A binder for this site on a CR-type domain-containing protein faces a problem of mixed chemistry. The surface is largely helical and sets leucine, isoleucine and valine side chains beside lysines, amides and an aspartate. Nonpolar groups gain from being shielded from water, whereas charged and polar groups give up their water readily only when offered a partner in return.

The target sequence is: MNILKVPVKFTAEDTVYTTKQTNLETECEICEGKGTIDFNNKNMRCPECHGKGKFTSNKKHYTVCEEPFIISTTKINISSDGKVNVRYKGRCGHSNYSRGTENLFFTKEEAQLKCNELNKIKILTNLEDIIVPEEFKGTTPSVDKIQERLSYYKENNKFEKYIVVNREMVLQDGYITYLLCKLLNIDYTNVIVEDQN

The binder is a nanobody of 121 residues, with this starting sequence: QVQLVESGGGLVQAGGSLRLSCAASGFTFRNFLLWWYRQAPGKEREWVAAIISVGDITWYADSVKGRFTISRDNAKNTVYLQMNSLKPEDTAVYYCNVYLFRRGGFADDYWGQGTQVTVSA

Predicted starting complex, target first:
């Protein structure tokens, strides 16, 4: 008789949280989310959002599921090559999900960090506000990488990689994209801001 | 008509100096990225130095760092490669390759015909 031991990180007795994917919503700036405005001493339905207070796009967005994820089934698949895959089936509020170990968390805070990673916050940024460390200026960018990024831009009319800065606006990654923006006379571009101390 | 012409090559003794020029006609160097390449007999073409017009940022291959200097003269519409302390290993045909950038995201590249540099022992 062969015995197989499979470690699982979570059980049905654990309180866990997960992420969920929704459509991106933005608050209507005209009515500040109220759905109505005051105009000529009348309270009127906001003409911009048509009373909704918000706009919904097709763009994917990840948020923490407010309810705990209640595990109902743990599924273990073992491939012929010996690889083990563990998935947890369960419910978050009224919705059922199947989640791998990497998408369940013991705290809402951990789930939020996953959402932030999945959503990567982009901020429209003036290139003149970006501080380029001397270590980037002293390096030799790969000629092949520059040519690849130029080719991508010419074909797609957008950059393959984002500029990445920290909270102090100091460049962390995407130096080639920074240089190409300057060459193309692009003053503003979306950058990823990393959450650093 | 857009043309890109290298000049300034020649025969020089080891320890000597040469200044290569990459001159443009039919267009003006404004927003550009330029590489100097070289190709020795029987070897693949290799990158030697580069300049980006933004902030006059320059890069050099390790084999030439400290000996070669890339610069530009906007009034003459020319980019230079100053080569000092030349070694026989620097013997090659030197080429400039230029990417020119225009508003609206357009970029074209051009190659010169090359200039021979020969460094004798």
């Amino acid at each position: 008789m062969n015995i197989l031991k499979v470690p699982v990180k979570f059980t049905a007795e654990d309180t866990v949280y997960t992420t969920k994917q929704t459509n991106l919503e933005t608050e209507c700036e005209i009515c500040e989310g109220k759905g109505t405005i005051d105009f000529n001493n009348k309270n009127m339905r906001c003409p911009e959002c048509h009373g909704k207070g918000k706009f919904t796009s097709n763009k994917k967005h990840y948020t923490v599921c407010e309810e705990p994820f209640i595990i109902s089934t743990t599924k273990i698949n073992i491939s012929s090559d010996g690889k083990v895959n563990v998935r947890y089936k369960g419910r978050c509020g009224h919705s059922n999900y199947s989640r791998g170990t990497e998408n369940l968390f013991f705290t809402k805070e951990e789930a939020q960090l996953k959402c932030n990673e999945l959503n990567k916050i982009k901020i429209l940024t003036n290139l003149e506000d970006i501080i380029v460390p001397e270590e980037f200026k002293g390096t030799t960018p790969s000629v092949d990488k520059i040519q690849e990024r130029l080719s991508y831009y010419k074909e797609n009319n957008k950059f393959e990689k984002y500029i990445v800065v920290n909270r102090e606006m100091v460049l962390q990654d995407g130096y080639i994209t920074y240089l190409l923006c300057k060459l193309l006379n692009i003053d503003y571009t979306n950058v990823i801001v990393e959450d650093q101390n | 008509q857009v043309q890109l012409v290298e000049s300034g090559g020649g025969l020089v003794q080891a320890g000597g100096s040469l200044r290569l020029s990459c001159a443009a006609s039919g267009f003006t160097f404004r927003n550009f990225l330029l590489w100097w390449y070289r190709q020795a007999p029987g070897k693949e073409r290799e990158w030697v130095a580069a300049i980006i017009s933004v902030g006059d940022i320059t890069w050099y291959a390790d084999s030439v760092k400290g000996r070669f200097t890339i610069s530009r003269d906007n009034a003459k519409n020319t980019v230079y490669l100053q080569m000092n302390s030349l070694k026989p290993e620097d013997t090659a045909v030197y080429y400039c390759n230029v990417y020119l950038f225009r508003r609206g995201g357009f970029a074209d590249d051009y190659w010169g015909q090359g200039t021979q540099v020969t460094v004798s022992a």

Residues are numbered sequentially along each chain, not by an antibody convention. All structures and changes in binding described here come from computation, and none has been checked by experiment. Each variant carries one substitution and is compared with the incumbent, the best design up to that point.

## Methionine at position 52

The substitution I52M alters a CDR2 isoleucine that rests against the target's Leu179 and Leu183. Predicted binding is improved, and the variant becomes the incumbent. Met52 keeps the same partners. Elsewhere, the binder's Trp35 reaches Gln147, Phe106 reaches Lys154, and Trp59 trades Pro141 for Val143. The flexible, unbranched methionine may let the surfaces settle together more comfortably while keeping the leucines covered.

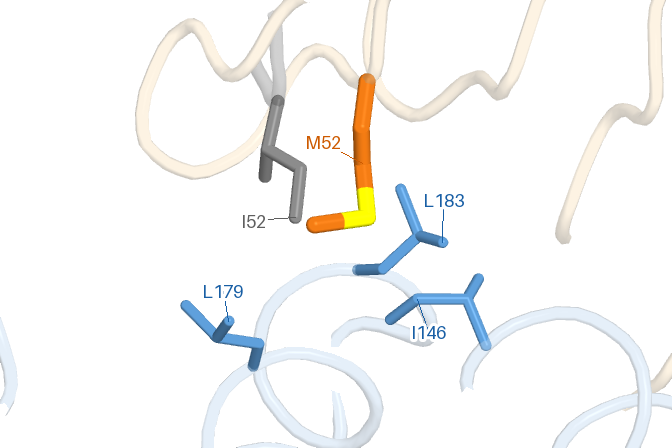
I52M beside the target's Ile146, Leu179 and Leu183, with the old side chain gray, the new one orange and target residues blue. Here and below, any dashes link polar atoms that lie close in one sampled model; the description keeps to bonds found in a majority of the models.

## Lysine at position 33

In CDR1, Leu33 only grazes the target's Ile146 and Leu150. With L33K, predicted binding is far weaker, and the incumbent stays. The variant has no reliable modelled pose, so its contacts cannot be read. A plausible cause is that lysine brings a charge into nonpolar surroundings that cannot compensate for lost hydration.

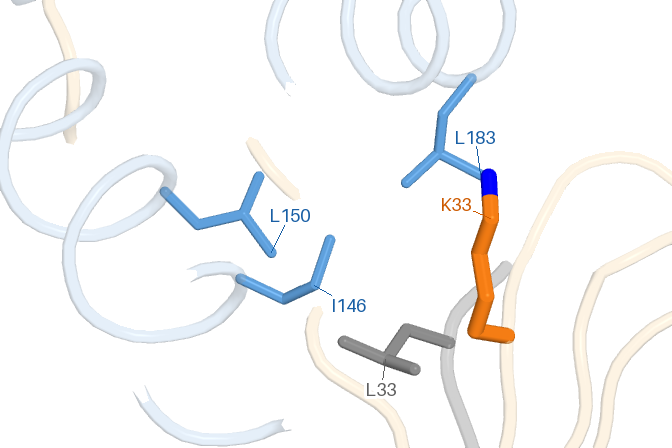
L33K, laid onto the earlier design's pose, near the target's Ile146, Leu150 and Leu183.

## Glutamate at position 55

G55E adds an acidic side chain to CDR2, where glycine makes no consistent contact with the target. The substitution is predicted to stabilize the complex and is carried forward. Glu55 merely brushes the target's Leu179, and the binder's Asn31 loses its hydrogen bond to the Leu183 backbone. These contacts do not explain the gain. Attraction to nearby target lysines is conceivable, but no salt bridge appears.

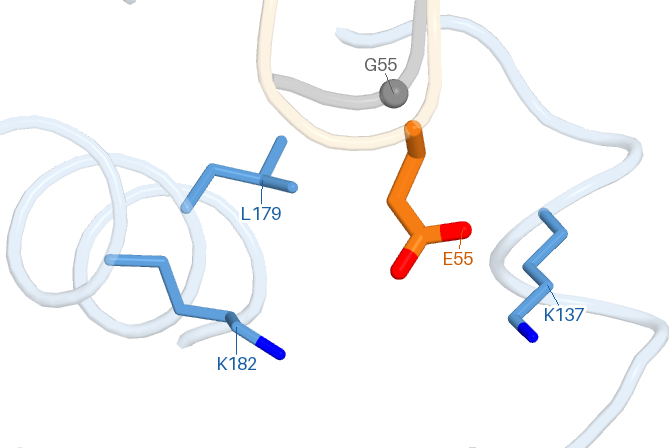
G55E with the target's Lys137, Leu179 and Lys182.

## Glutamate at position 99

Tyr99 of CDR3 lies against the target's Leu150, and Y99E exchanges its ring for a carboxylate. The variant scores above the incumbent and replaces it. Glu99 forms a salt bridge with the target's Lys154, while the backbone of the binder's Phe101 gains a hydrogen bond to Asn185. These polar pairings appear to be worth more than the tyrosine's packing.

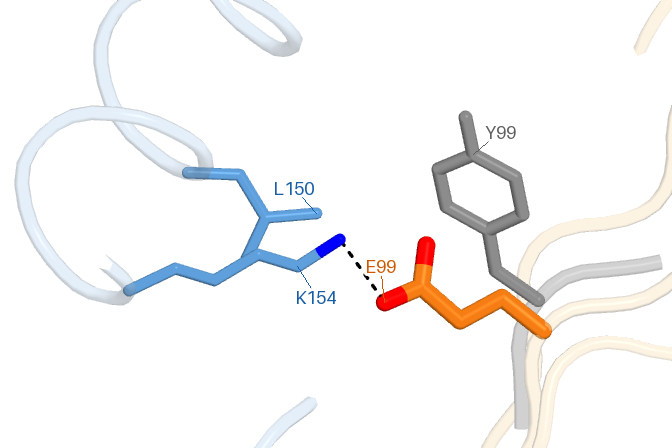
Y99E with the target's Leu150 and Lys154.

## Proline at position 103

R103P removes a CDR3 arginine that packs against the target's Asn185 and forms a salt bridge with Asp187. Predicted binding is essentially unchanged, so the incumbent is retained. Pro103 still meets Asn185 but cannot pair with the aspartate. The bridge may contribute little overall, as is common when water competes for both charges.

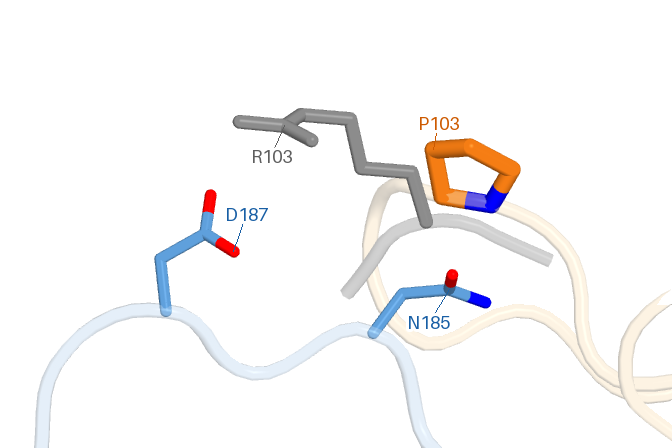
R103P with the target's Asn185 and Asp187.

## Serine at position 107

A107S adds a hydroxyl to a CDR3 alanine that has no regular partner on the target. The variant scores level with the incumbent and is not adopted. Ser107 makes glancing contact with the target's Lys154, and the binder's Asn31 stops packing against Leu183. Both changes seem too marginal to shift the balance.

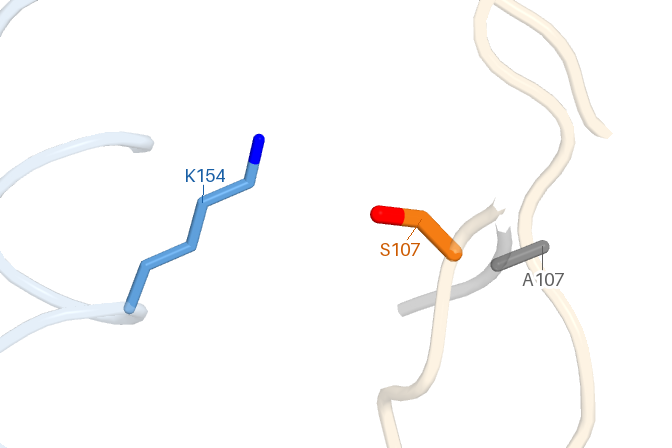
A107S near the target's Lys154.

## Tryptophan at position 106

The CDR3 residue Phe106 lies against the target's Tyr153, Lys154 and Leu184, and F106W enlarges its ring. Predicted binding stays about the same, and phenylalanine is kept. Trp106 holds no persistent contact with the target. That the original packing can vanish without evident cost suggests that it supplies little net stabilization.

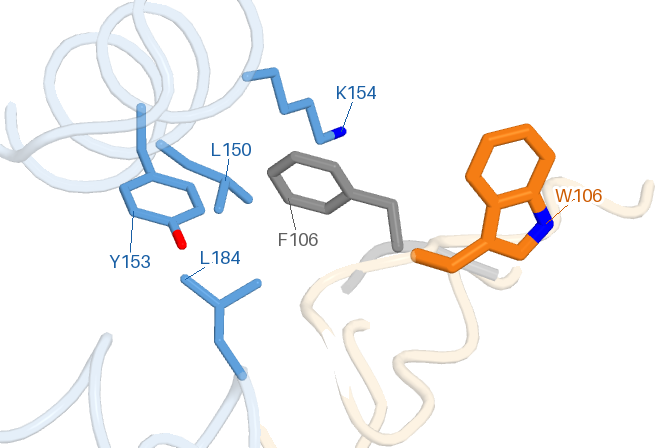
F106W with the target's Leu150, Tyr153, Lys154 and Leu184.

## Phenylalanine at position 100

L100F places an aromatic ring in CDR3, at a leucine that does not steadily engage the target. There is no appreciable change in predicted binding, and the incumbent stands. Phe100 finds no partner either. Added nonpolar surface presumably offers nothing when it cannot reach the target.

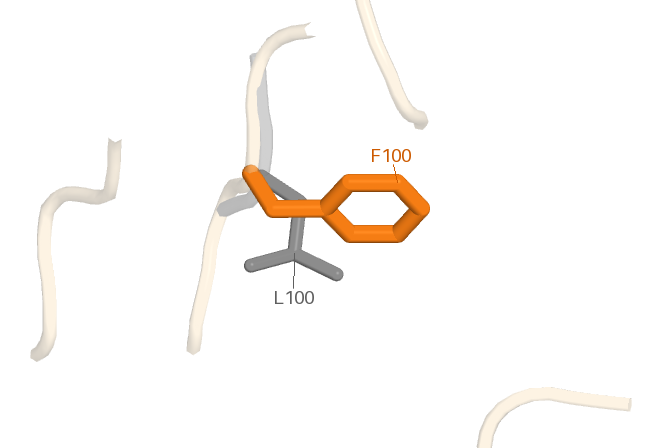
L100F, with no target residue close enough to be drawn.

## Tryptophan at position 31

In the incumbent, Asn31 of CDR1 packs against the target's Leu183 and hydrogen-bonds to Asn185. N31W reduces predicted binding and is discarded. Trp31 lies against both residues, but the hydrogen bond is gone, as is the one from the binder's Phe101 backbone to Asn185. The bulky indole probably disturbs the polar pairing around this target asparagine, and its packing does not repay the loss.

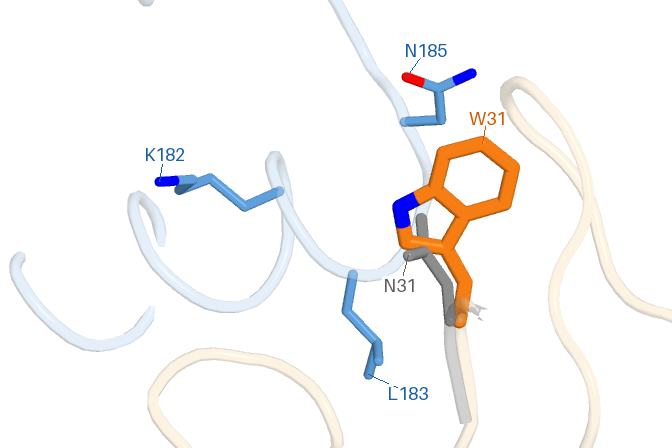
N31W with the target's Lys182, Leu183 and Asn185.

## Threonine at position 35

W35T puts a small polar residue in place of the CDR1 tryptophan that covers the target's Val143 and Gln147. The variant scores far below the incumbent, which is retained. Thr35 has no lasting contact with the target, and the binder's Asn31 loses its packing on Leu183. Threonine is probably too short to span the distance that the indole fills.

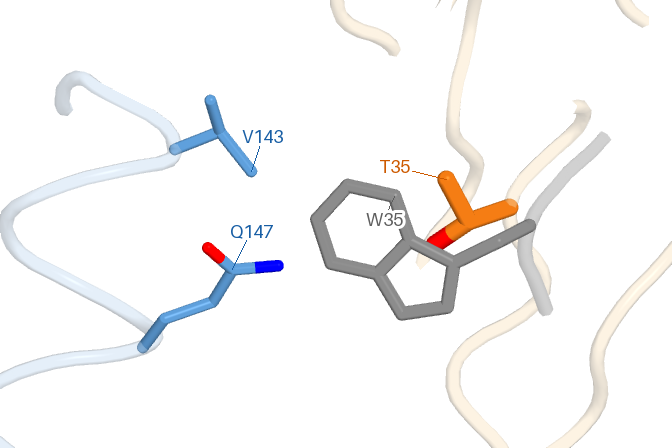
W35T with the target's Val143 and Gln147.

## Alanine at position 103

R103A cuts the binder's arginine, partner of the target's Asn185 and Asp187, back to a methyl group. Predicted binding is again effectively unchanged, and arginine stays. Ala103 only skims Asn185. Since both alanine and proline give up the salt bridge without a clear penalty, that bridge appears dispensable.

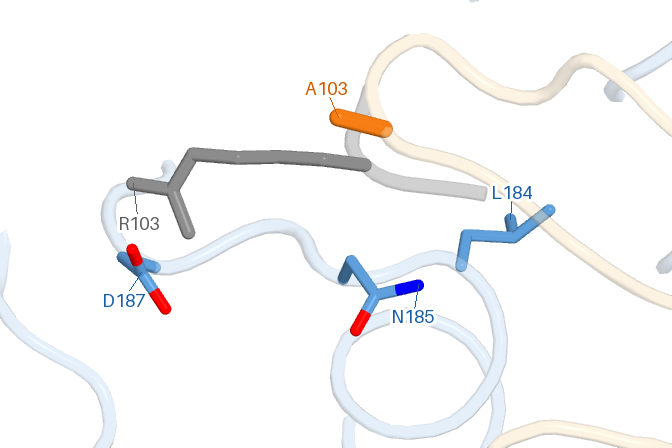
R103A with the target's Leu184, Asn185 and Asp187.

## Arginine at position 105

Gly105 in CDR3 has no consistent target contact, and G105R gives it a long cationic side chain. The variant scores on a par with the incumbent and is set aside. Arg105 remains unengaged, although the binder's Arg103 gains a hydrogen bond to the Asn185 backbone. The new side chain probably stays in solvent, and the extra bond brings no evident benefit.

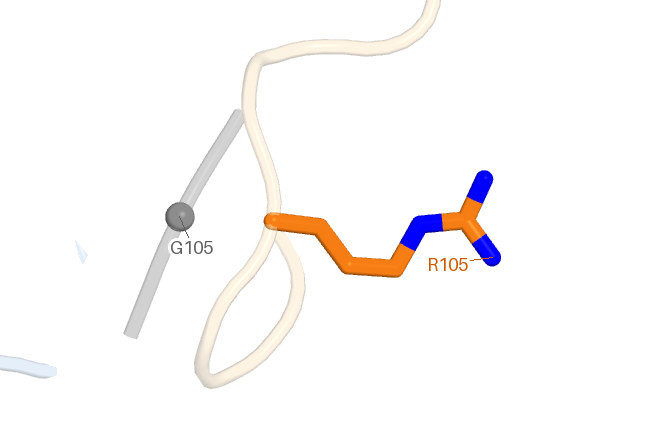
G105R, with no target residue near enough to be shown.

## Phenylalanine at position 54

V54F enlarges a CDR2 valine that nestles against the target's Leu179, Lys182 and Leu183. It is predicted to destabilize the complex severely and is not kept. Phe54 retains Leu179 and Lys182 and reaches Tyr178, but loses Leu183. The hydrogen bond from the binder's Phe101 backbone to Asn185 also disappears. The ring seems too large for the valine's niche and may push the binder out of register.

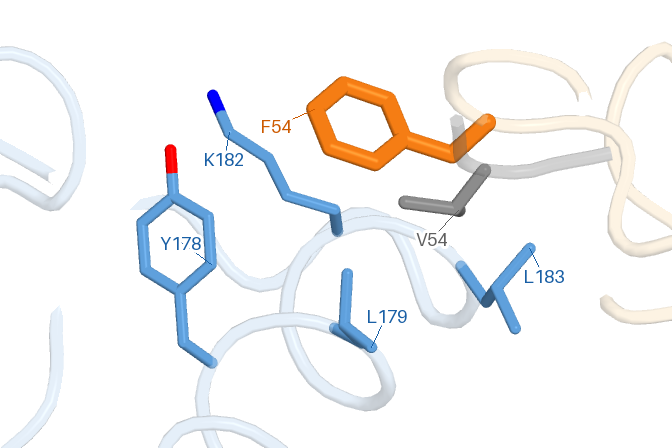
V54F with the target's Tyr178, Leu179, Lys182 and Leu183.

## Serine at position 31

N31S shortens the binder's asparagine, which touches the target's Leu183 and hydrogen-bonds to Asn185. Predicted binding holds steady, leaving the incumbent in place. Ser31 gives up the leucine but preserves the hydrogen bond. Tryptophan does the reverse and fares worse, so a compact polar partner for Asn185 seems to matter more here than packing.

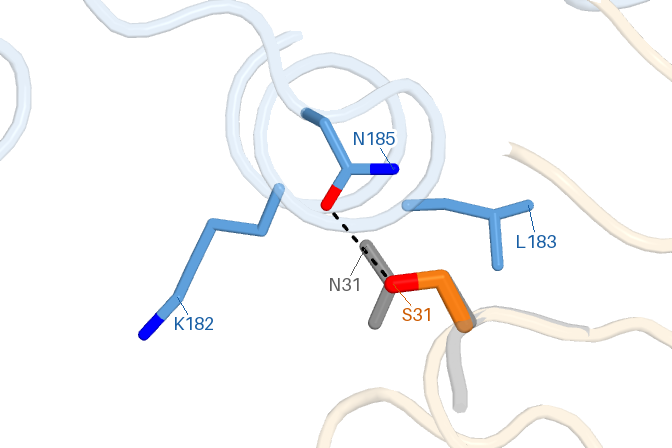
N31S with the target's Lys182, Leu183 and Asn185.

## Histidine at position 106

F106H offers a smaller, more polar ring where the binder's phenylalanine meets the target's Tyr153, Lys154 and Leu184. The variant scores about the same as the incumbent and is not carried forward. Like tryptophan, His106 fails to stay in touch with the target, which strengthens the inference that this packing is optional.

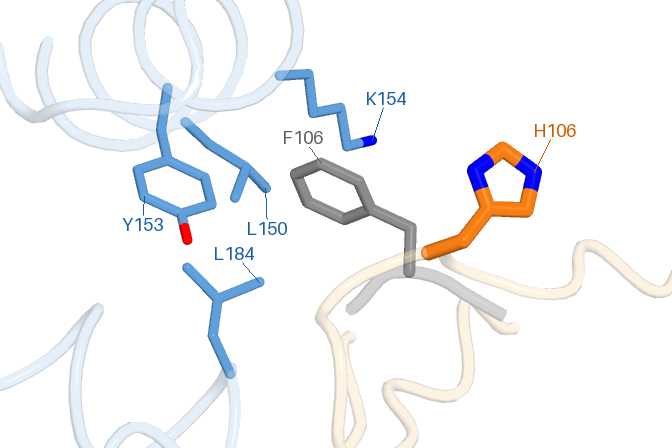
F106H with the target's Leu150, Tyr153, Lys154 and Leu184.

## Arginine at position 32

Phe32 of CDR1 makes only light contact with the target's Leu183. After F32R, predicted binding is much weaker, and the incumbent remains. Arg32 touches Leu183 just as lightly, but its neighbours rearrange. The binder's Asn31 and Met52 lose Leu183 and Val54 loses Leu179, while Leu33 gains Leu183 and Phe101 gains Lys154. The phenylalanine may therefore act as internal support, holding the loops in their binding shape.

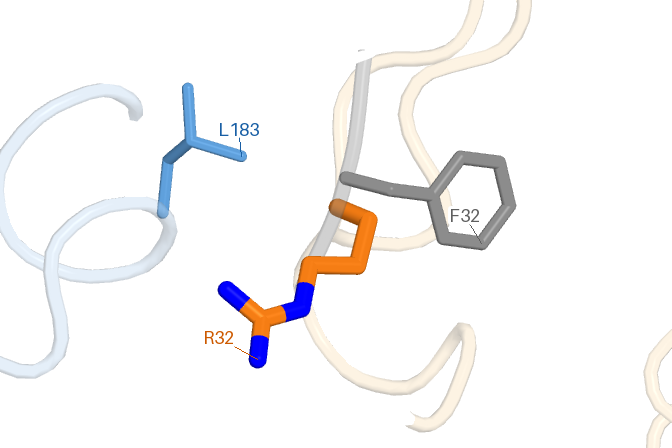
F32R beside the target's Leu183.

## Leucine at position 35

W35L substitutes a medium-sized aliphatic group for the tryptophan on the target's Val143 and Gln147. Predicted binding is reduced, so tryptophan is retained. Leu35 keeps Gln147 but not Val143. Further away, the binder loses the packing of Val54 on Leu179, the Phe101 hydrogen bond to Asn185 and the Arg103 bridge to Asp187. The penalty is milder than with threonine, consistent with a need for both nonpolar character and reach.

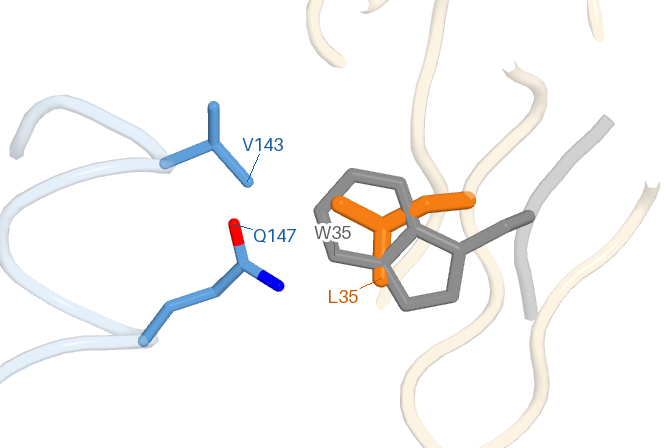
W35L with the target's Val143 and Gln147.

## Valine at position 101

Phe101 of CDR3 spans the target's Leu150, Leu183 and Leu184, and its backbone hydrogen-bonds to Asn185. The F101V variant scores below the incumbent and is dropped. Val101 keeps Leu183 and Leu184 but loses Leu150 and the hydrogen bond. The binder's Met52 also parts from Leu179, and Arg103 from Asp187. Valine is probably too short to bridge the leucines as the ring does.

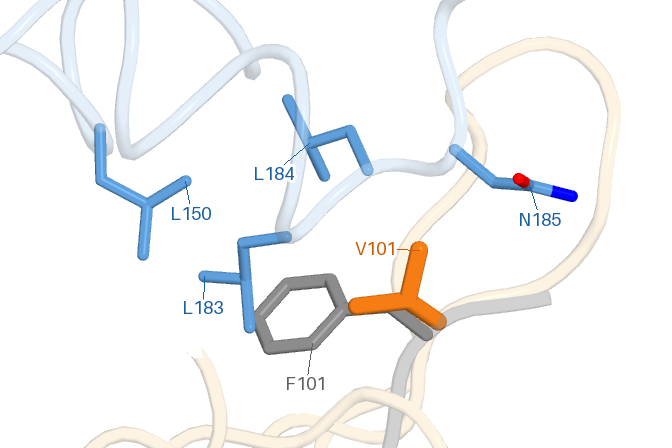
F101V with the target's Leu150, Leu183, Leu184 and Asn185.

## What the target asks of a binder

The best design combines I52M, G55E and Y99E. Its predicted binding is far stronger than that of the starting nanobody, although confidence in the modelled interface is only moderate.

Its sequence is: QVQLVESGGGLVQAGGSLRLSCAASGFTFRNFLLWWYRQAPGKEREWVAAIMSVEDITWYADSVKGRFTISRDNAKNTVYLQMNSLKPEDTAVYYCNVELFRRGGFADDYWGQGTQVTVSA

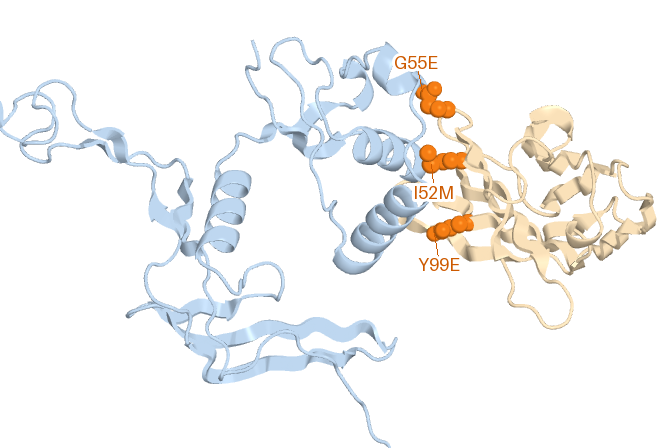
The final complex, with the target pale blue, the binder pale orange and the side chains that differ from the start as orange spheres.

The predictions favor nonpolar side chains sized to their places on the target's helices. In the binder, that means a large tryptophan at 35 over Val143 and Gln147, and a phenylalanine at 101 across Leu150, Leu183 and Leu184. A flexible methionine at 52 and a compact valine at 54 cover Leu179 and Leu183. The binder's Trp47, Ile57 and Trp59 extend this modelled surface, but their importance is untested.

Among polar groups, the predictions favor glutamate at binder position 99 opposite the target's Lys154, and a small hydrogen-bonding residue at 31 facing Asn185. Glutamate at 55 is also preferred, for reasons that remain unclear. Binder positions 100, 103, 105, 106 and 107 tolerate the substitutions tried, even where a salt bridge or aromatic packing is lost.

The changes to avoid, by these predictions, are shrinking the binder's side chains at 35 or 101, forcing large rings into 31 or 54, and putting positive charge in place of Phe32 or Leu33, which appear to matter despite scarcely touching the target.